Side-chain changes in a nanobody against an AraC family transcriptional regulator

The target was an AraC family transcriptional regulator from Eubacteriales.

Target sequence: MAYMSPTYFSKKFKKVTGFGFNEYLNNVRIKMATNMLVETQYSVTEIARFCGYKDSNYFGDVFKKIMGVSPSKYRKANYTF

Starting nanobody, numbered sequentially along the chain: QVQLVESGGGLVQAGGSLRLSCAASGFIFSISAMAWYRQAPGKQRELVAAINSGDGTLYADFVKGRFTISRGNAKNTVYLQMNSLSVEDTAVYYCATYGMNSAGPVERYWGQGTQVTVSS

Computed backbone of the complex, before any changes:
Amino acid sequence: MAYMSPTYFSKKFKKVTGFGFNEYLNNVRIKMATNMLVETQYSVTEIARFCGYKDSNYFGDVFKKIMGVSPSKYRKANYTF
Amino acid sequence: QVQLVESGGGLVQAGGSLRLSCAASGFIFSISAMAWYRQAPGKQRELVAAINSGDGTLYADFVKGRFTISRGNAKNTVYLQMNSLSVEDTAVYYCATYGMNSAGPVERYWGQGTQVTVSS
Repeated sequence: MAYMSPTYFSKKFKKVTGFGFNEYLNNVRIKMATNMLVETQYSVTEIARFCGYKDSNYFGDVFKKIMGVSPSKYRKANYTF
Repeated sequence: QVQLVESGGGLVQAGGSLRLSCAASGFIFSISAMAWYRQAPGKQRELVAAINSGDGTLYADFVKGRFTISRGNAKNTVYLQMNSLSVEDTAVYYCATYGMNSAGPVERYWGQGTQVTVSS
């Protein structure tokens, strides 16, 4: 197990999980972000960084693409209390 | 299939310490975020601490520096070191993560929990 090439890793990942690696990461990260937006008072920027996004604008784009609304709008619509 | 097994709970005197462990399997641990939640009787389950794949952490305000989340990727285990415990920390503590089944949606997965009881 010295090294695994990026191409071999991507193929093995897809074989085991059924998903492309980036697709898996984005879906898991965005699901986590939706829960944090509702369950905590951390800023959108703090949540994005914790979820693995260096750029909060990119996070917003990915979030909106997957969820259909911006992170802030999602929080306002789903925040209880 | 995702499995999370918590351990390390028990009875401890106020001011004491406990270290919780969560052994994880059935997903790619090294790229996953892990979290500890707790639920006291009659209360909603609440986030205690979370750690991402790059060892970045978040803590709930009530932690106030008393707890430390960490991870051991070689052992597929996440830890919660709890110091300066008080009666208000009495709860069932749950480990959590997020994952996708091959054909299913992203799910949040929970362990069965470990009881922490702090006596005065």

All structures and outcomes were computed: a predicted interface score, not an assay, decided how each mutant ranked.

(1) Valine 106 in the binder's CDR3, which lay against target Asn27, Val28 and Lys31, was changed to glutamate. The mutant ranked lower than the starting design, which remained the current lead. It could not be placed reliably on the target, possibly because a charged group is costly to bury beside Val28.

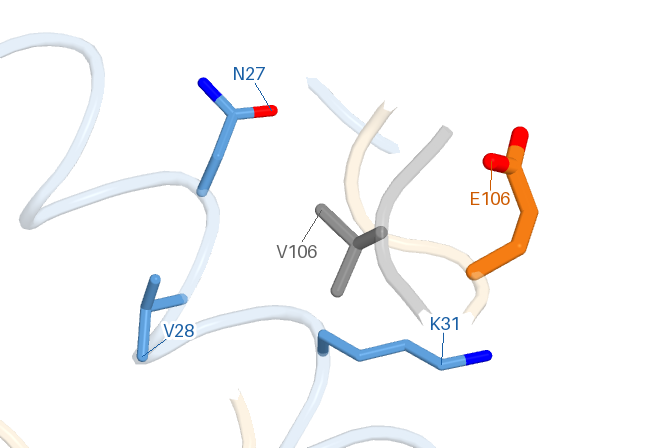
Valine 106 to glutamate, with the old side chain in gray, the new one in orange and target Asn27, Val28 and Lys31 in blue. Only one of the repeated predictions is pictured each time, with dashes for its possible hydrogen bonds; the text counts only contacts that most of the models share.

(2) Tyrosine 59 in CDR2, whose backbone formed a hydrogen bond with target Tyr42, was changed to valine. Predicted affinity increased, and this mutant became the current lead. The bond persisted, as a main-chain interaction can, so the contacts did not explain the gain.

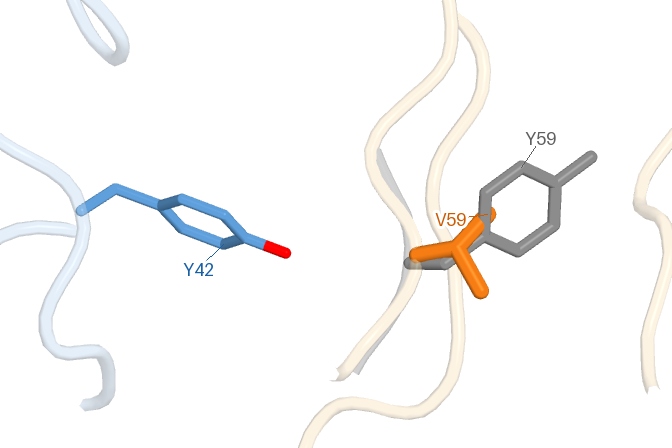
Tyrosine 59 to valine, with target Tyr42.

(3) Two CDR3 changes were combined: methionine 100 to phenylalanine and arginine 108 to histidine. The methionine had touched target Phe19 and Tyr24, while the arginine had met target Asn35 and formed a salt bridge with Glu39. Computed binding went down sharply, and no reliable pose emerged. Histidine, shorter and mostly uncharged, probably could not keep the bridge, although either change could have contributed.

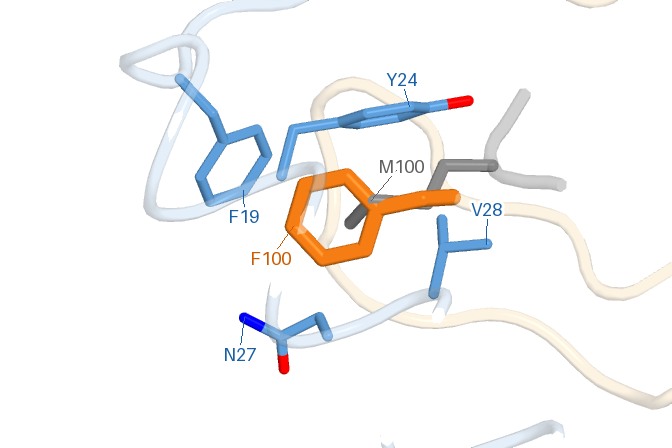
Methionine 100 to phenylalanine, with target Phe19, Tyr24, Asn27 and Val28.

(4) Alanine 33 in CDR1 was changed to proline, and glycine 99 in CDR3 to leucine. The alanine had contacted target Met32 and Phe50; the glycine had only grazed target Tyr24. The mutant ranked higher, and both changes were carried forward. Pro33 rested on target Val28 and Met32, while Leu99 merely brushed target Tyr24 and Val28. Binder Ile31 gained contact with target Phe13, and binder Met100 added contact with target Asn27 and a backbone hydrogen bond to Tyr24. Adding proline and removing glycine both restrict the backbone and may have settled the loops, but their effects were not separated.

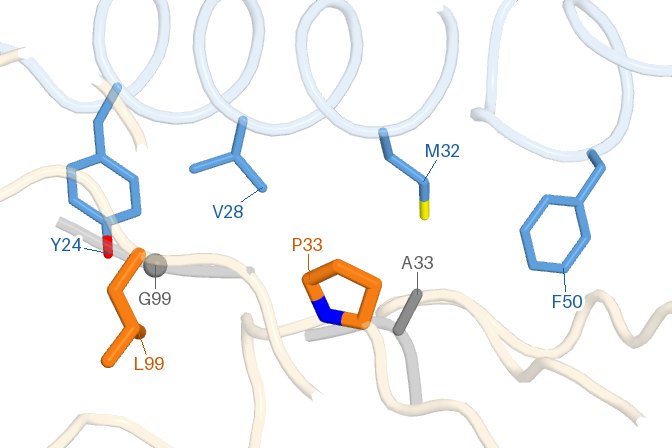
Alanine 33 to proline and glycine 99 to leucine, with target Tyr24, Val28, Met32 and Phe50.

(5) Alanine 50 in CDR2, which sat against target Phe50, was changed to tyrosine, and methionine 100, which engaged target Phe19, Tyr24 and Asn27, to tryptophan. The mutant was far inferior to the current lead by the score. Binder Tyr50 reached target Met36 and Phe50 and hydrogen-bonded to Glu39. Trp100 added target Glu23 but lost the backbone bond to Tyr24, and binder Arg108 lost contact with target Asn35. The two bulky rings may have distorted the fit despite their new contacts.

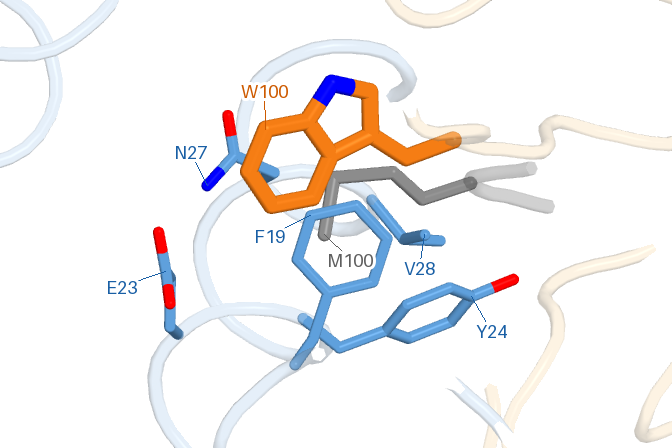
Methionine 100 to tryptophan, with target Phe19, Glu23, Tyr24, Asn27 and Val28.

(6) Valine 106, lying on target Asn27, Val28 and Lys31, was changed to leucine. Predicted affinity decreased. Leucine touched the same residues, leaving the cause unclear; the shorter, beta-branched valine may have matched this helical surface more closely.

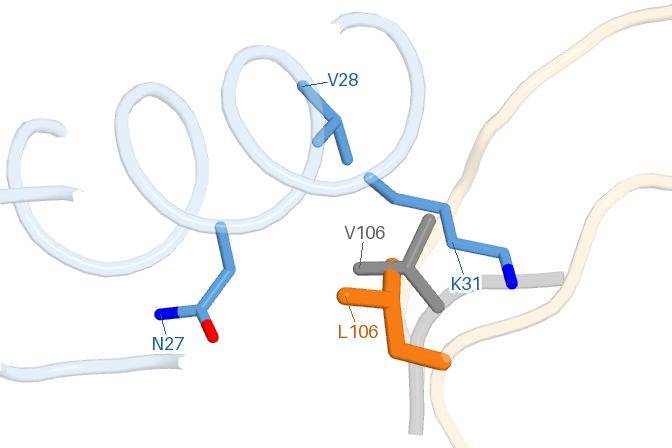
Valine 106 to leucine, with target Asn27, Val28 and Lys31.

(7) Isoleucine 31 in CDR1, nestled among target Phe13, Phe21 and Tyr24, was changed to tyrosine. This mutant ranked worse than the current lead. Tyr31 kept target Phe21 but traded Phe13 and Tyr24 for Phe9, and binder Met100 lost its backbone bond to Tyr24. The ring was probably too large to take isoleucine's place in the aromatic cluster.

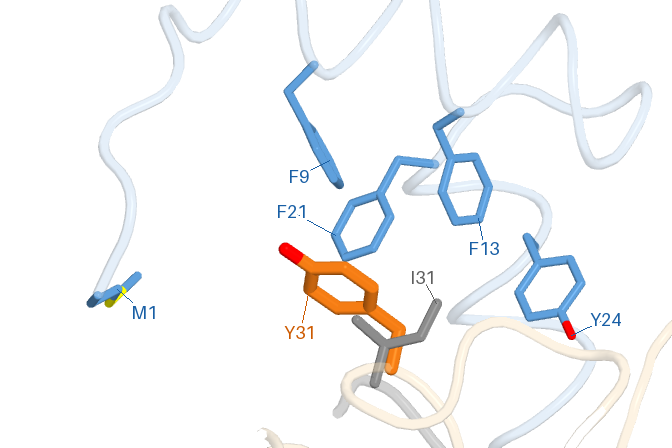
Isoleucine 31 to tyrosine, with target Met1, Phe9, Phe13, Phe21 and Tyr24.

(8) Isoleucine 31, in that same cluster, was changed to leucine, and asparagine 101, which only skimmed target Phe19, to aspartate. Computed binding went down steeply. Leu31 held target Phe13 and Phe21 but not Tyr24, the backbone bond from binder Met100 disappeared, and Asp101 stayed peripheral. Altered branching, the new charge or both may have been responsible.

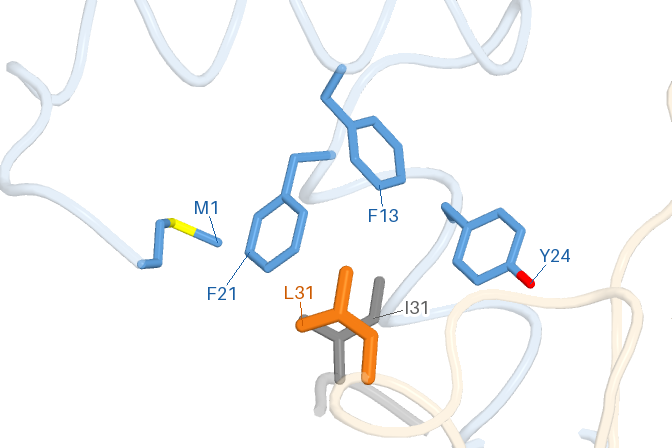
Isoleucine 31 to leucine, with target Met1, Phe13, Phe21 and Tyr24.

(9) Asparagine 52 in CDR2, which leaned on target Phe50 and hydrogen-bonded to its backbone, was changed to phenylalanine. The mutant ranked far lower. The ring touched target Met32, Phe50 and Cys51 but could not supply the bond. Binder Ile31, Ala50 and Leu58 also lost contact with target Tyr24, Phe50 and Tyr42, respectively, suggesting that the small polar side chain had helped align the wider interface.

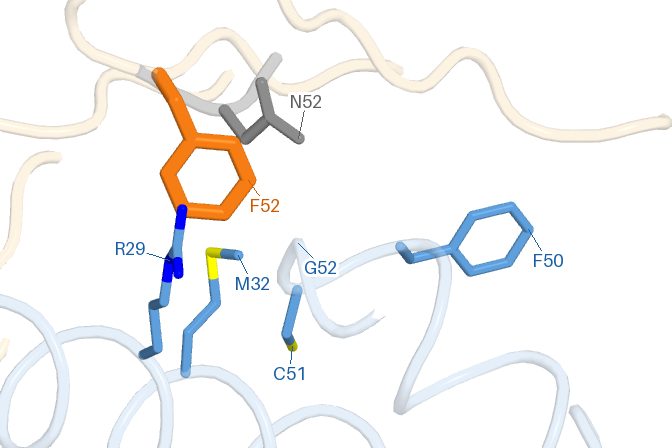
Asparagine 52 to phenylalanine, with target Arg29, Met32, Phe50, Cys51 and Gly52.

(10) Arginine 108, which touched target Asn35 and paired with Glu39, was changed to tyrosine. A large decrease in predicted affinity followed, and the binder's placement was uncertain. This single change pointed to the importance of the arginine, most likely through a salt bridge that neutral tyrosine cannot form.

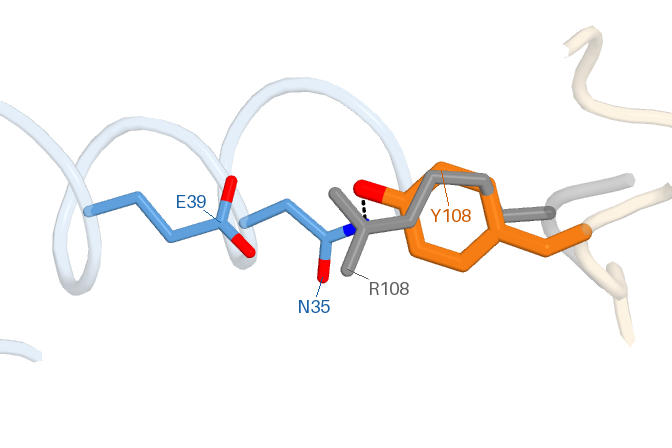
Arginine 108 to tyrosine, with target Asn35 and Glu39.

(11) Proline 33, resting on target Val28 and Met32, was changed to threonine. By the score, the mutant was inferior to the current lead. Thr33 contacted target Met32 and Phe50, as alanine had, while binder Ile31 lost target Tyr24 and binder Arg108 lost target Asn35. Since Leu99 was retained, proline appeared to matter in itself, perhaps through its rigidity or its reach to Val28.

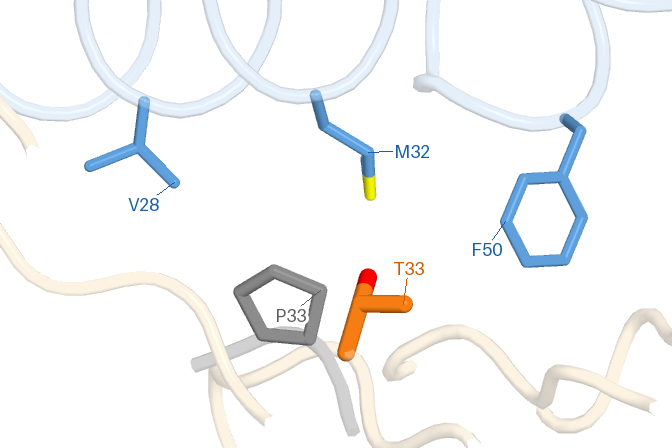
Proline 33 to threonine, with target Val28, Met32 and Phe50.

(12) Glycine 56 in CDR2, which scarcely reached target Phe50, was changed to arginine. Computed binding went up, making this mutant the current lead. Arg56 lay against Phe50 and hydrogen-bonded to the backbone of target Arg49. Its long side chain probably covered surface that glycine had left exposed.

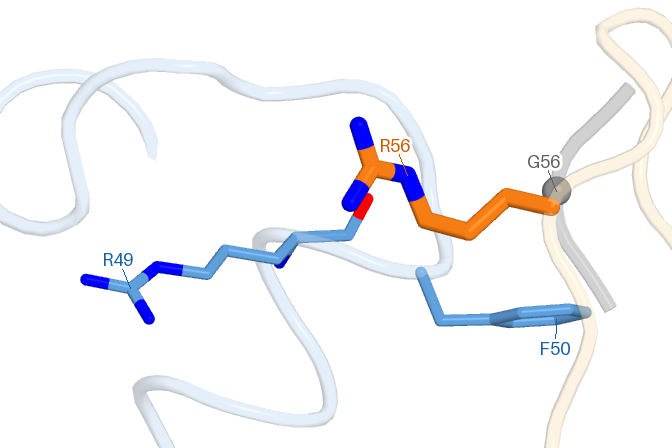
Glycine 56 to arginine, with target Arg49 and Phe50.

(13) Valine 106, still against target Asn27, Val28 and Lys31, was changed to serine. The mutant ranked lower. Ser106 made only glancing contact with Lys31. Binder Tyr98 exchanged its hydrogen bond to target Asn35 for simple packing, binder Leu58 lost target Met36, and binder Met100 gained target Glu23. Serine was probably too small and polar to cover valine's patch.

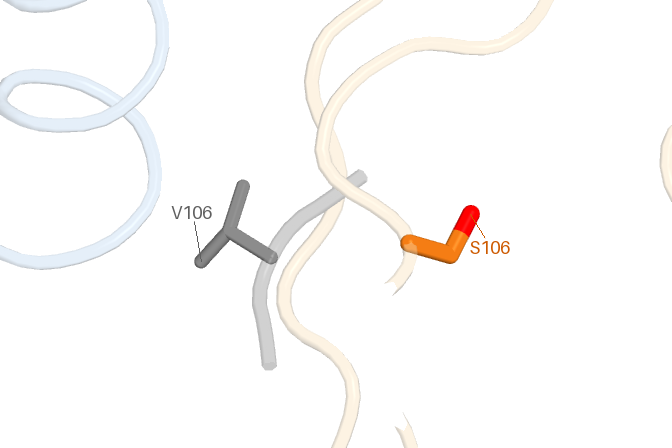
Valine 106 to serine, with the earlier binder overlaid on the new pose and no target residue near enough to draw.

(14) Arginine 56 was returned to glycine, and methionine 100 was changed to alanine. The arginine had engaged target Arg49 and Phe50, and the methionine target Phe19, Tyr24 and Asn27. Predicted affinity decreased. Gly56 hardly touched Phe50, while Ala100 kept Phe19 and Tyr24 but lost Asn27 and the backbone bond. Undoing the gain at position 56 could have explained the decline, so alanine's share was unclear.

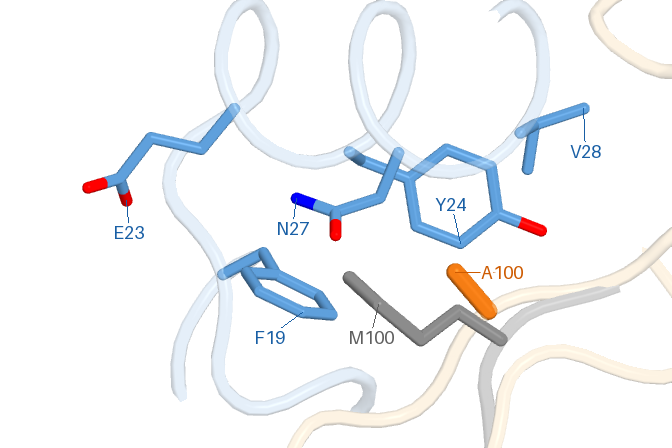
Methionine 100 to alanine, with target Phe19, Glu23, Tyr24, Asn27 and Val28.

(15) Proline 33, in contact with target Val28 and Met32, was changed to isoleucine. The mutant ranked far worse than the current lead. Ile33 met target Arg29, Met32 and Phe50 but, like threonine, missed Val28. A bulkier hydrophobic side chain apparently could not replace proline's compact ring.

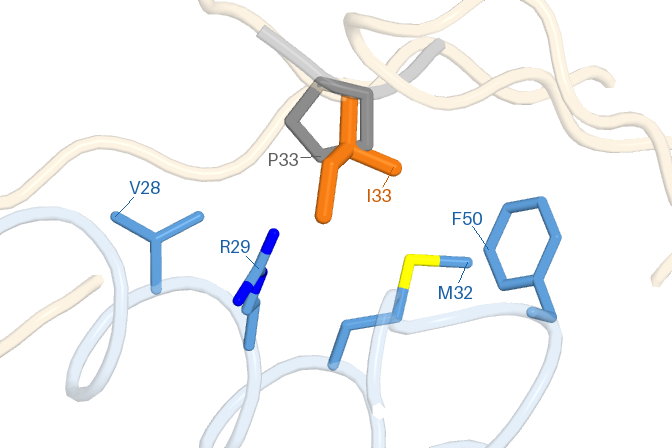
Proline 33 to isoleucine, with target Val28, Arg29, Met32 and Phe50.

(16) Tyrosine 98 in CDR3 was changed to arginine, and arginine 108 to glycine. The tyrosine had covered target Lys31 and Met32 and hydrogen-bonded to Asn35; the original arginine had engaged target Asn35 and Glu39. Computed binding went far down, with no dependable pose. Loss of the salt bridge, loss of the ring and a positive charge near target Lys31 were all plausible causes.

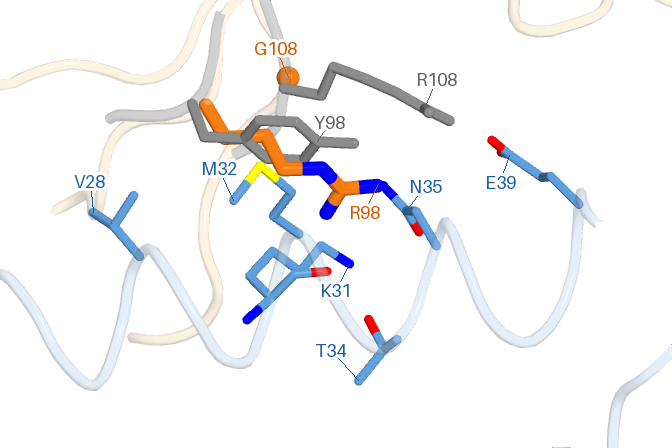
Tyrosine 98 to arginine and arginine 108 to glycine, overlaid on the earlier pose, with target Val28, Lys31, Met32, Thr34, Asn35 and Glu39.

(17) Arginine 56, which lay on target Phe50 and bonded to the backbone of Arg49, was changed to phenylalanine. The result was inferior by the score. Phe56 touched Arg49 but not Phe50, and binder Leu58 lost target Met36. The rigid ring may have been unable to follow arginine's path across Phe50.

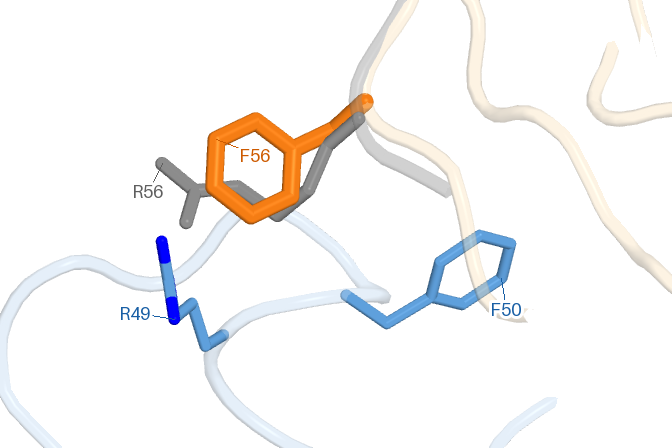
Arginine 56 to phenylalanine, with target Arg49 and Phe50.

(18) Arginine 56, with the same contacts to target Arg49 and Phe50, was changed to isoleucine. Predicted affinity was essentially unchanged, and the current lead kept arginine. Ile56 retained contact with Phe50 without the hydrogen bond, suggesting that nonpolar packing was sufficient here.

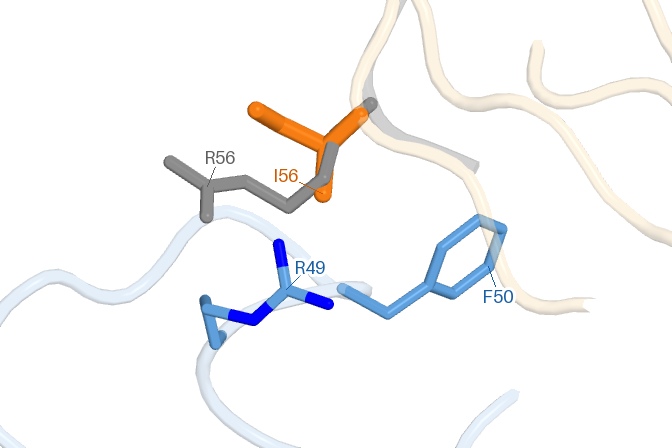
Arginine 56 to isoleucine, with target Arg49 and Phe50.

(19) Arginine 56, again engaging target Arg49 and Phe50, was changed to leucine. The mutant ranked about level with the current lead and was not carried forward. Leu56 touched both residues without the bond. Packing against Phe50, shared by arginine, isoleucine and leucine but not by glycine or phenylalanine, was the likeliest requirement.

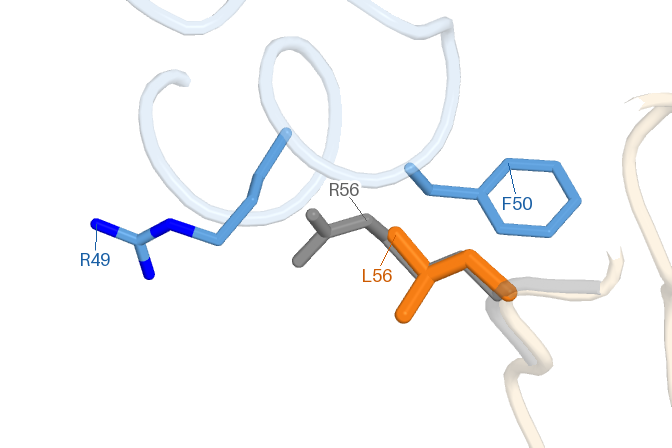
Arginine 56 to leucine, with target Arg49 and Phe50.

The best design overall was mutant 12, which combined alanine 33 to proline, glycine 56 to arginine, tyrosine 59 to valine and glycine 99 to leucine. It ranked far higher than the starting design, and its interface was predicted with moderate confidence.

Final sequence: QVQLVESGGGLVQAGGSLRLSCAASGFIFSISPMAWYRQAPGKQRELVAAINSGDRTLVADFVKGRFTISRGNAKNTVYLQMNSLSVEDTAVYYCATYLMNSAGPVERYWGQGTQVTVSS

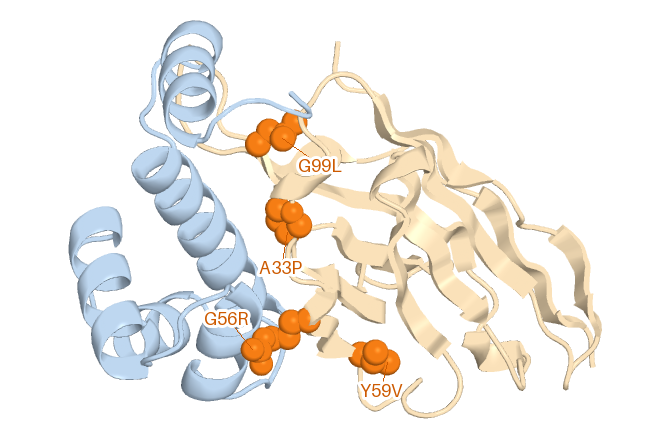
The final complex, with the target in pale blue, the binder in pale orange and side chains that differ from the start as orange spheres.

The predictions favored closely fitted nonpolar side chains on the binder: isoleucine at 31 among target Phe13, Phe21 and Tyr24, proline at 33 against target Val28 and Met32, and valine at 106 beside target Val28. Around target Phe50, they favored a hydrogen-bonding asparagine at 52 and an arginine, isoleucine or leucine at 56. They also favored arginine at 108 opposite target Glu39, and valine over tyrosine at 59 for no evident reason. Binder Ala50, Tyr98 and Met100 helped carry the modelled interface too, but were changed only alongside other residues, so their individual requirements remained uncertain. The predictions disfavored the aromatic replacements tried at 31, 52, 56 and 108, threonine or isoleucine at 33, and a charged, polar or longer side chain at 106.